Student: The target is a HEAT repeats family protein from Rickettsia, possibly one domain of it: MLVNEEEFKKQPDVINLPEWEKSFYYIINVAHYENYDDAMNCIIKNLNNPEELIQAAALQALGILAYRFSNIKKN

The starting minibinder is: NFGKPPEEFTSDELATLLKEELKVEKAKFDAAMAAAGGESLNEAVLRFAATLPPETPPDSAFGVLDQRAREIYDENN

Predicted starting complex, target first:
């Protein structure tokens, strides 16, 4: 289970990285390791992020989620 | 490749490469949004996901960042 975003960003491996990179890694790990609904919610929130590099994270995360679940669930 | 292995790229180098790689992925996403025709984000998401390759090249910025993200998880779990 992945910790929340604020706790993730305090981890020694990430705490000294640029903010975009911390957010990128968090979003990617949400896509890899969380359940479908939590991962999709995180992705959708970030598709409109004003930071271009975070939009990139959300698009990559969507691809990861599609692979993990073979067929993305319909609402 | 900045004259070094991809695993040695700095955050700034990765940001530069990622912006270039994003242009292709953003175009695919925008096309999926347009093709959805409706206003449902879920339909657009499904169309975009169907266009994704099954694997990200390991020497791309997306691939390097994906590997690093997984290593961070492994270190803490």
């Amino acid at each position: 289970m992945l910790v929340n975003e604020e706790e993730f960003k305090k981890q020694p491996d990430v705490i000294n990285l640029p903010e975009w990179e911390k957010s990128f890694y968090y979003i990617i790990n949400v896509a890899h390791y969380e359940n479908y609904d939590d991962a999709m919610n995180c992705i959708i929130k970030n598709l409109n992020n004003p930071e271009e590099l975070i939009q990139a994270a959300a698009l990559q995360a969507l691809g990861i989620l599609a692979y993990r679940f073979s067929n993305i669930k319909k609402n | 490749n900045f004259g070094k292995p991809p695993e040695e790229f700095t955050s700034d180098e990765l940001a530069t490469l990622l912006k270039e790689e994003l242009k292709v992925e953003k175009a695919k996403f925008d096309a999926a949004m347009a093709a959805a025709g409706g206003e449902s984000l879920n339909e657009a998401v499904l169309r975009f996901a169907a266009t994704l390759p099954p694997e990200t090249p390991p020497d791309s910025a997306f691939g390097v960042l994906d590997q690093r993200a997984r290593e961070i998880y492994d270190e803490n779990n």

Tutor: All structures and binding changes here are computed predictions, not laboratory measurements.

Student: What does the binder mutant Ile72Arg/Asn76Thr do?

Tutor: It is predicted to bind worse. In helix 3, Ile72 nestles against target Phe8, Val14 and Tyr25; arginine hydrogen-bonds to the target's Asp13 backbone but leaves Phe8. Threonine forfeits Asn76's hydrogen bond to target Gln11. Either loss could be responsible.

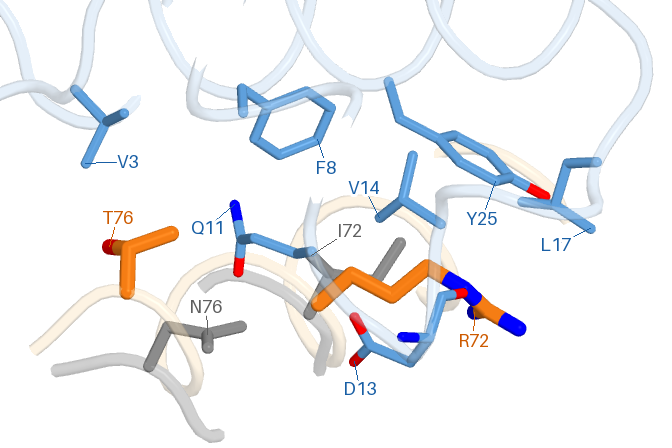
Ile72Arg/Asn76Thr, with old side chains gray, new ones orange, and target residues, including Phe8, Gln11 and Asp13, blue. Here and below, any dashes link polar atoms that lie close in one sampled model; only those that persist from model to model count as bonds in the text.

Student: And Ser11Glu?

Tutor: Predicted affinity decreases. Ser11, in helix 1, hydrogen-bonds to target Glu21. Glutamate still touches target Pro18 but replaces that bond with two neighboring negative charges, which probably repel.

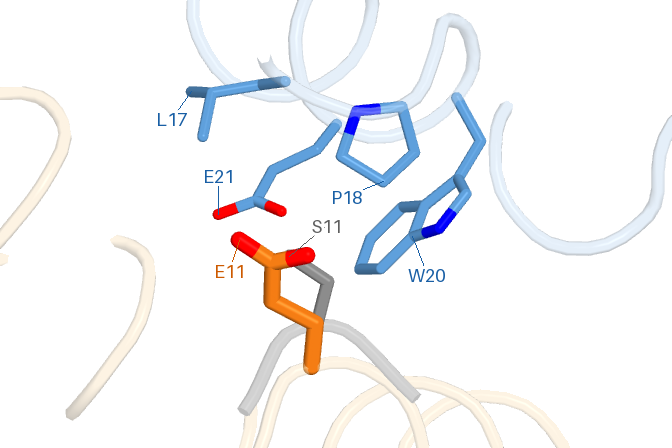
Ser11Glu beside target Pro18 and Glu21.

Student: What about Lys26Leu/Phe62Val?

Tutor: It is predicted to be very harmful. Lys26 grazes target Gln55 and Leu59, while Phe62 rests on target Phe24, Ala56 and Gln60. Valine might underfill that space, but the mutant cannot be placed reliably, and neither edit can be singled out.

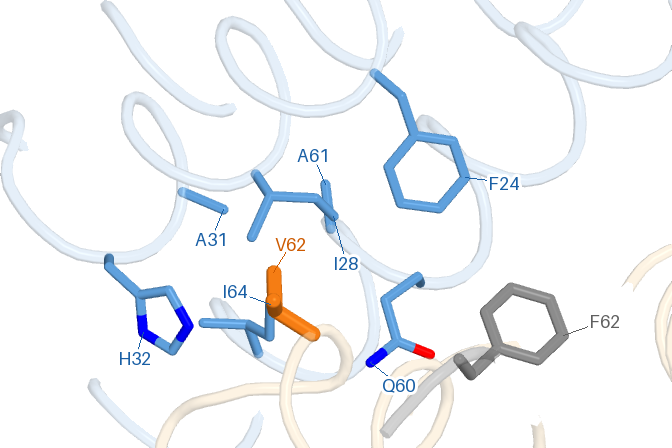
Phe62Val laid onto the earlier pose, near target Phe24 and Gln60.

Student: How does Leu14Val/Asn77Val fare?

Tutor: It is predicted to diminish binding. Leu14's light contact with target Trp20 disappears, as does terminal Asn77's with target Met1, and binder Phe62 leaves target Phe24. Marginal contacts may help seat their neighbors.

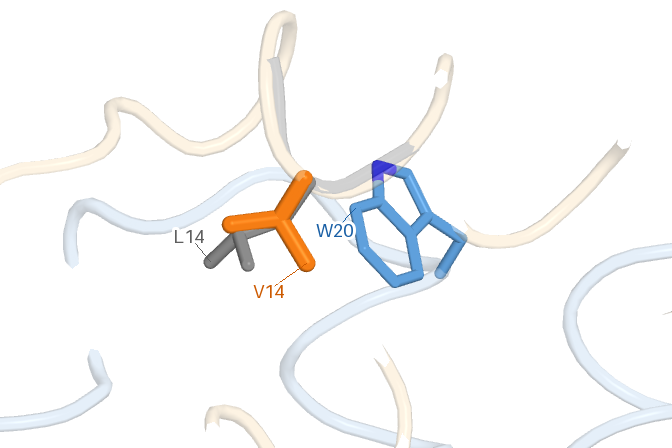
Leu14Val beside target Trp20.

Student: What happens with Lys26Phe?

Tutor: Predicted affinity decreases sharply. The ring only brushes target Leu59, the binder shifts, and its Arg70 loses a hydrogen bond to target His32. Both mutants with a hydrophobic residue here fare badly, though lysine's sparse contacts do not explain why.

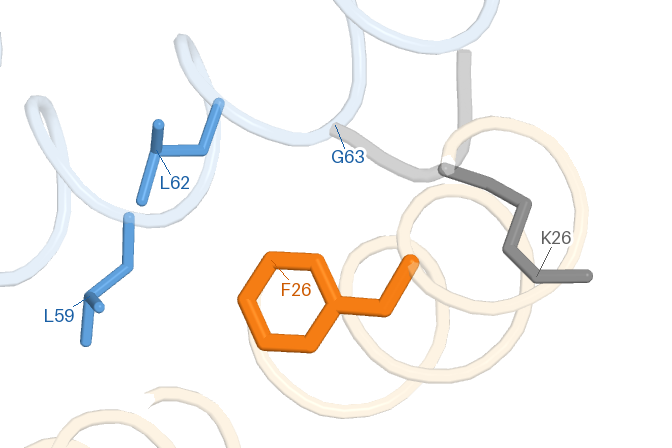
Lys26Phe near target Leu59 and Leu62, with the old binder laid onto the new pose.

Student: And Val45Phe/Ala49Phe, in helix 2?

Tutor: Predicted affinity is about unchanged. Phe45 adds target Leu47 to valine's contacts, and Phe49 covers target Leu62, Gly63 and Ala66, where alanine hardly reached. Binder Arg70 loses its bond to target His32, perhaps offsetting the extra packing.

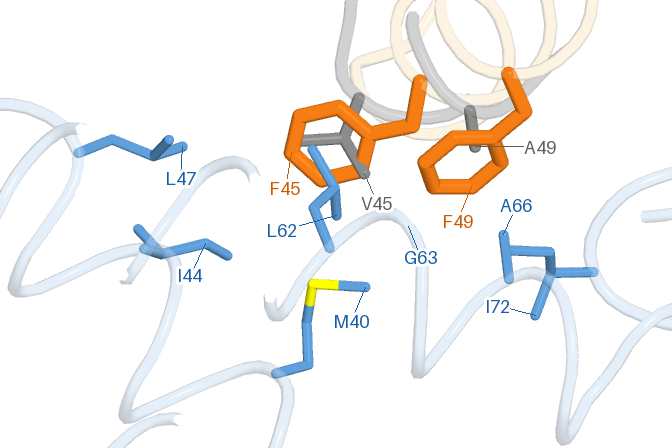
Val45Phe/Ala49Phe near target Met40, Leu47, Leu62 and Ala66.

Student: What about Phe48Met/Ala49Ile?

Tutor: It is predicted to be harmless, without gain, so the starting design remains the incumbent. Methionine keeps Phe48's contact with target Leu62 but loses Leu59, while isoleucine settles against target Ala66, apparently an even trade.

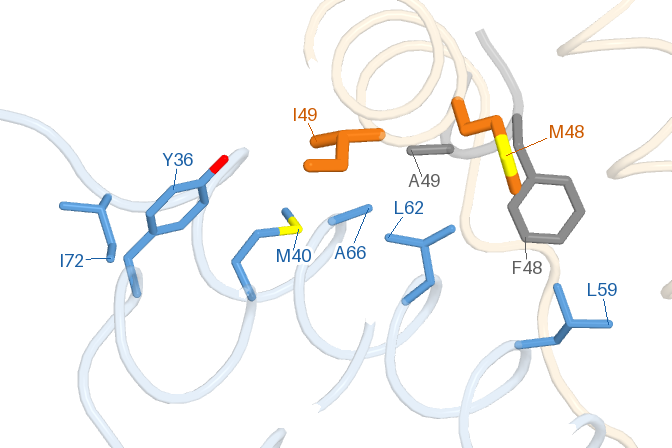
Phe48Met/Ala49Ile near target Leu59, Leu62 and Ala66.

Student: How does Ala50Pro/Pro53Tyr fare?

Tutor: It is predicted to bind better and becomes the incumbent. Neither helix 2 position had a lasting contact. Pro50 still has none, but Tyr53 lies against target Gly63 and Tyr67, although binder Phe48 loses its packing. A ring plausibly suits the open surface over glycine, but the edits arrive together.

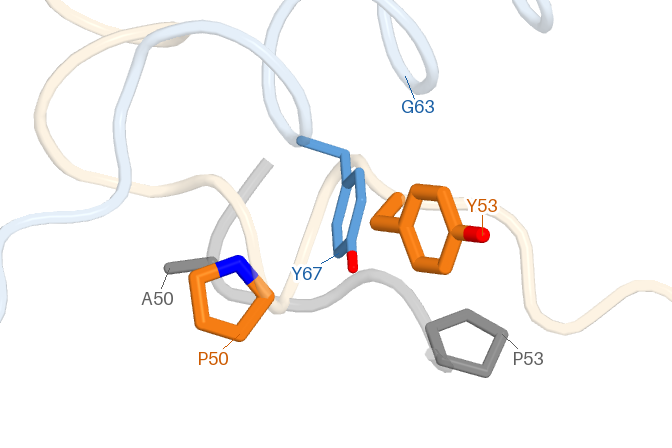
Ala50Pro/Pro53Tyr near target Gly63 and Tyr67, with the old binder laid onto the new pose.

Student: And Pro54Leu?

Tutor: It is predicted to boost binding and is kept. Proline only skimmed target Gln60; leucine meets target Tyr67, and binder Tyr53 gains target His32. The longer hydrophobic side chain probably extends this patch, and removing proline may also relax the backbone.

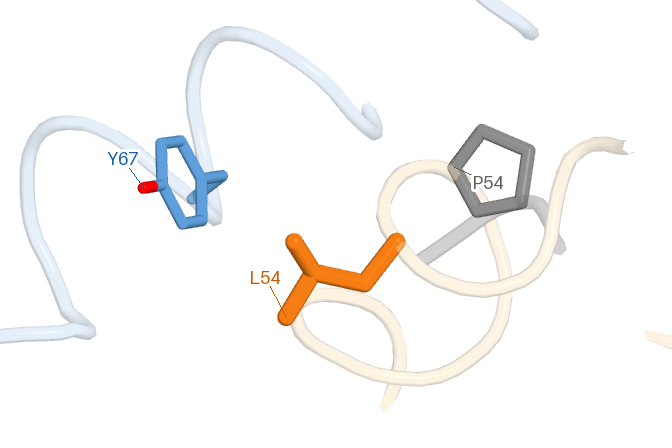
Pro54Leu beside target Tyr67, with the old binder laid onto the new pose.

Student: What does Leu65Ile/Asp66Tyr do?

Tutor: It is predicted to bind far worse. In helix 3, isoleucine retains target Trp20, Phe24 and Tyr25. Tyrosine preserves aspartate's hydrogen bond to target His32 and adds Ile28, Gln60 and Ile64. However, binder Leu18, Tyr53 and Phe62 each lose a contact, suggesting that the bulkier ring or the altered branching unsettles nearby packing.

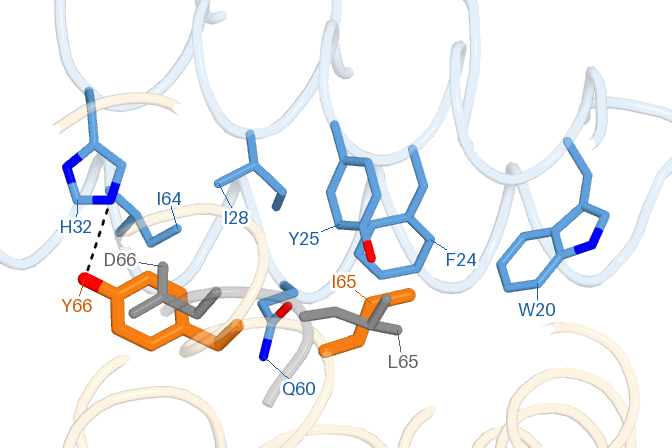
Leu65Ile/Asp66Tyr among target Trp20, Phe24, His32 and Gln60.

Student: What about Leu22Tyr/Pro50Ala?

Tutor: Predicted affinity increases, making this the incumbent. In helix 1, Tyr22 keeps leucine's contacts with target Glu52 and Ala56, reaches Leu59 and hydrogen-bonds to Gln55. Its ring and hydroxyl seem suited to this partly polar surface. The restored Ala50 now touches target Ala66 and Tyr67 as helix 2 contacts rearrange, so either edit may contribute.

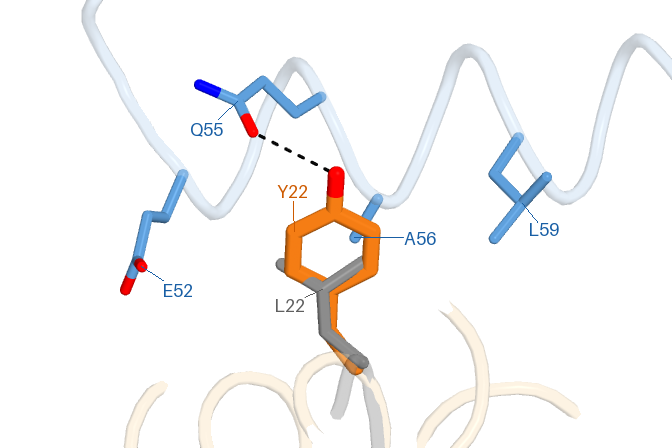
Leu22Tyr among target Glu52, Gln55, Ala56 and Leu59.

Student: And Arg68Glu?

Tutor: The edit is predicted to be harmless, but no improvement. Both side chains lean on target Tyr25, so charge seems unimportant to that contact.

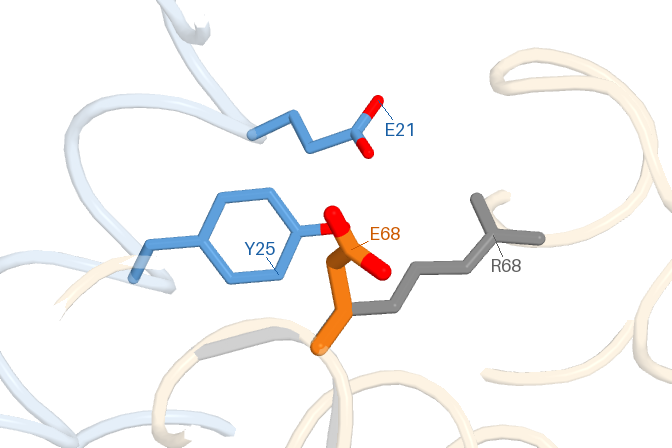
Arg68Glu near target Glu21 and Tyr25.

Student: How does Lys19Met/Asn76Asp fare?

Tutor: Predicted binding stays level. Methionine keeps lysine's contact with target Leu53 and adds Glu52. Aspartate stays on target Gln11 but trades a hydrogen bond to Asp13 for an encounter between like charges. The effects may cancel, or both be small.

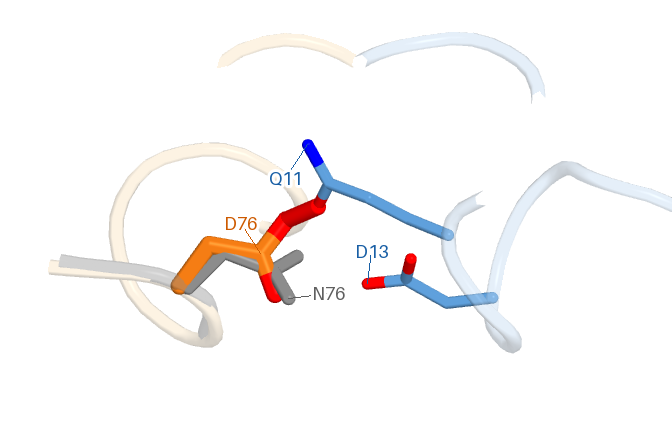
Asn76Asp beside target Gln11 and Asp13.

Student: What happens with Met33Lys?

Tutor: Predicted affinity hardly moves, probably because neither residue at this helix 1 position consistently reaches the target.

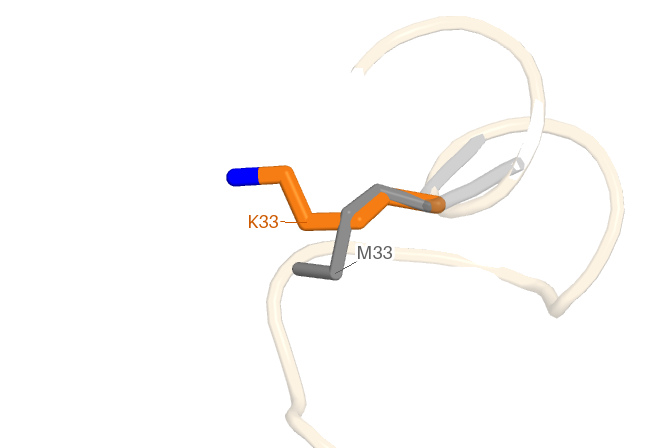
Met33Lys, with no target residue close enough to draw.

Student: And Asp30Glu/Tyr73Phe?

Tutor: This mutant is predicted to bind about equally well. Binder position 30 has no stable contact either way. Phe73 sits against target Leu2 and Tyr33 just as tyrosine does, so the hydroxyl looks dispensable.

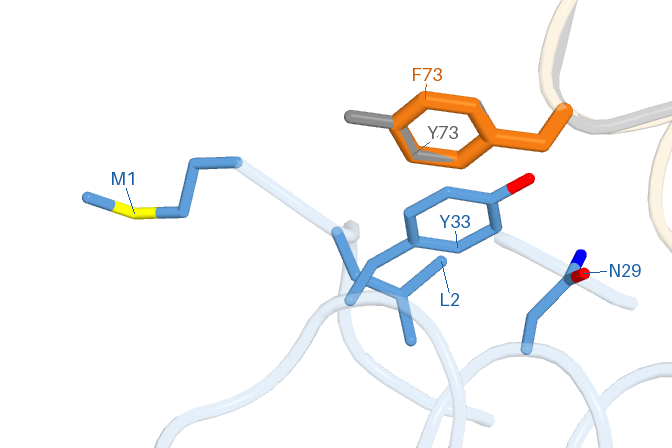
Tyr73Phe near target Leu2 and Tyr33.

Student: What does Asp66Met/Ala69Asn do?

Tutor: It is predicted to be neutral. Methionine exchanges the hydrogen bond to target His32 for packing against Ile28, Gln60 and Ile64. Asparagine, like alanine, touches target Tyr25 and Ile28 and bonds to Asn29. Aspartate thus appears replaceable in this pairing, perhaps because a flexible chain fits more easily than the earlier tyrosine.

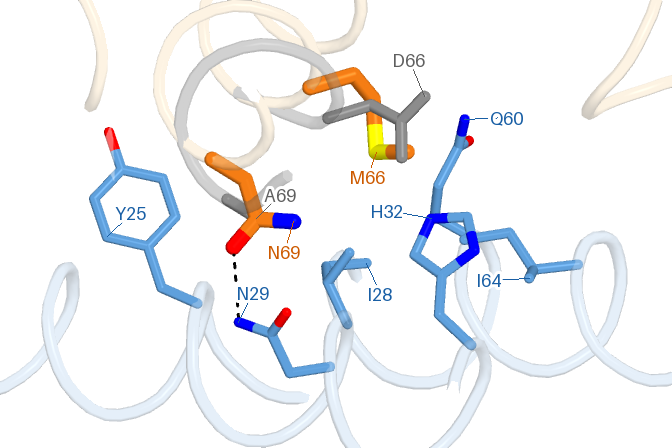
Asp66Met/Ala69Asn among target Ile28, Asn29, His32 and Gln60.

Student: What about Ala15Met?

Tutor: Predicted affinity is essentially unchanged, and the incumbent stays. Both residues contact target Trp20 and Leu53, so there seems to be room for a longer side chain but no reward.

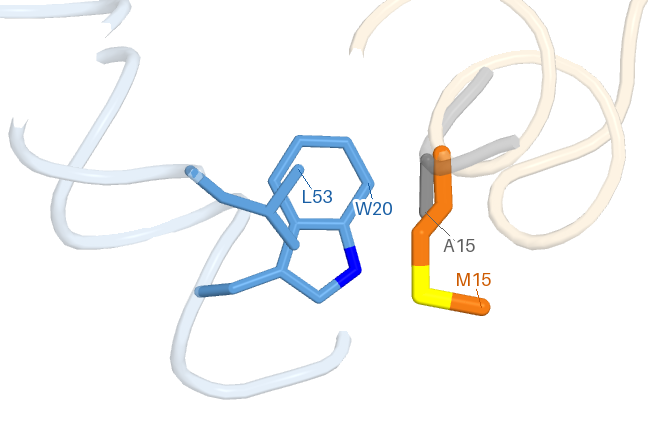
Ala15Met beside target Trp20 and Leu53.

Student: Which design is best overall?

Tutor: The one carrying Leu22Tyr/Pro53Tyr/Pro54Leu, with position 50 back to alanine. It is predicted to bind far better than the start, with a confidently modelled interface: NFGKPPEEFTSDELATLLKEEYKVEKAKFDAAMAAAGGESLNEAVLRFAATLYLETPPDSAFGVLDQRAREIYDENN

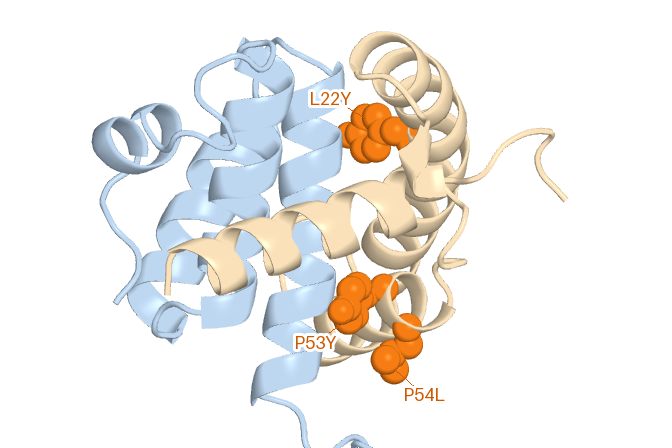
The final complex, with the target pale blue, the binder pale orange and side chains differing from the start as orange spheres.

Student: So what does this target want from a binder?

Tutor: The predictions favor an aromatic ring at binder position 53 and a hydrophobic side chain at 54, covering the target around Gly63 and Tyr67. They also favor tyrosine at 22, packing and bonding to target Gln55, together with alanine at 50.

They support keeping the binder's hydrophobic Leu14, Leu18, Phe62, Leu65 and Ile72 against target Phe8, Trp20, Phe24, Tyr25 and Ala56, plus a small hydrogen-bonding residue at 11. They disfavor negative charge at 11, hydrophobic replacements for Lys26, and the pairs Ile72Arg/Asn76Thr, Leu14Val/Asn77Val and Leu65Ile/Asp66Tyr. Extra bulk at 15, 45 and 49 brings no predicted gain, so a larger side chain or an added contact is not enough by itself.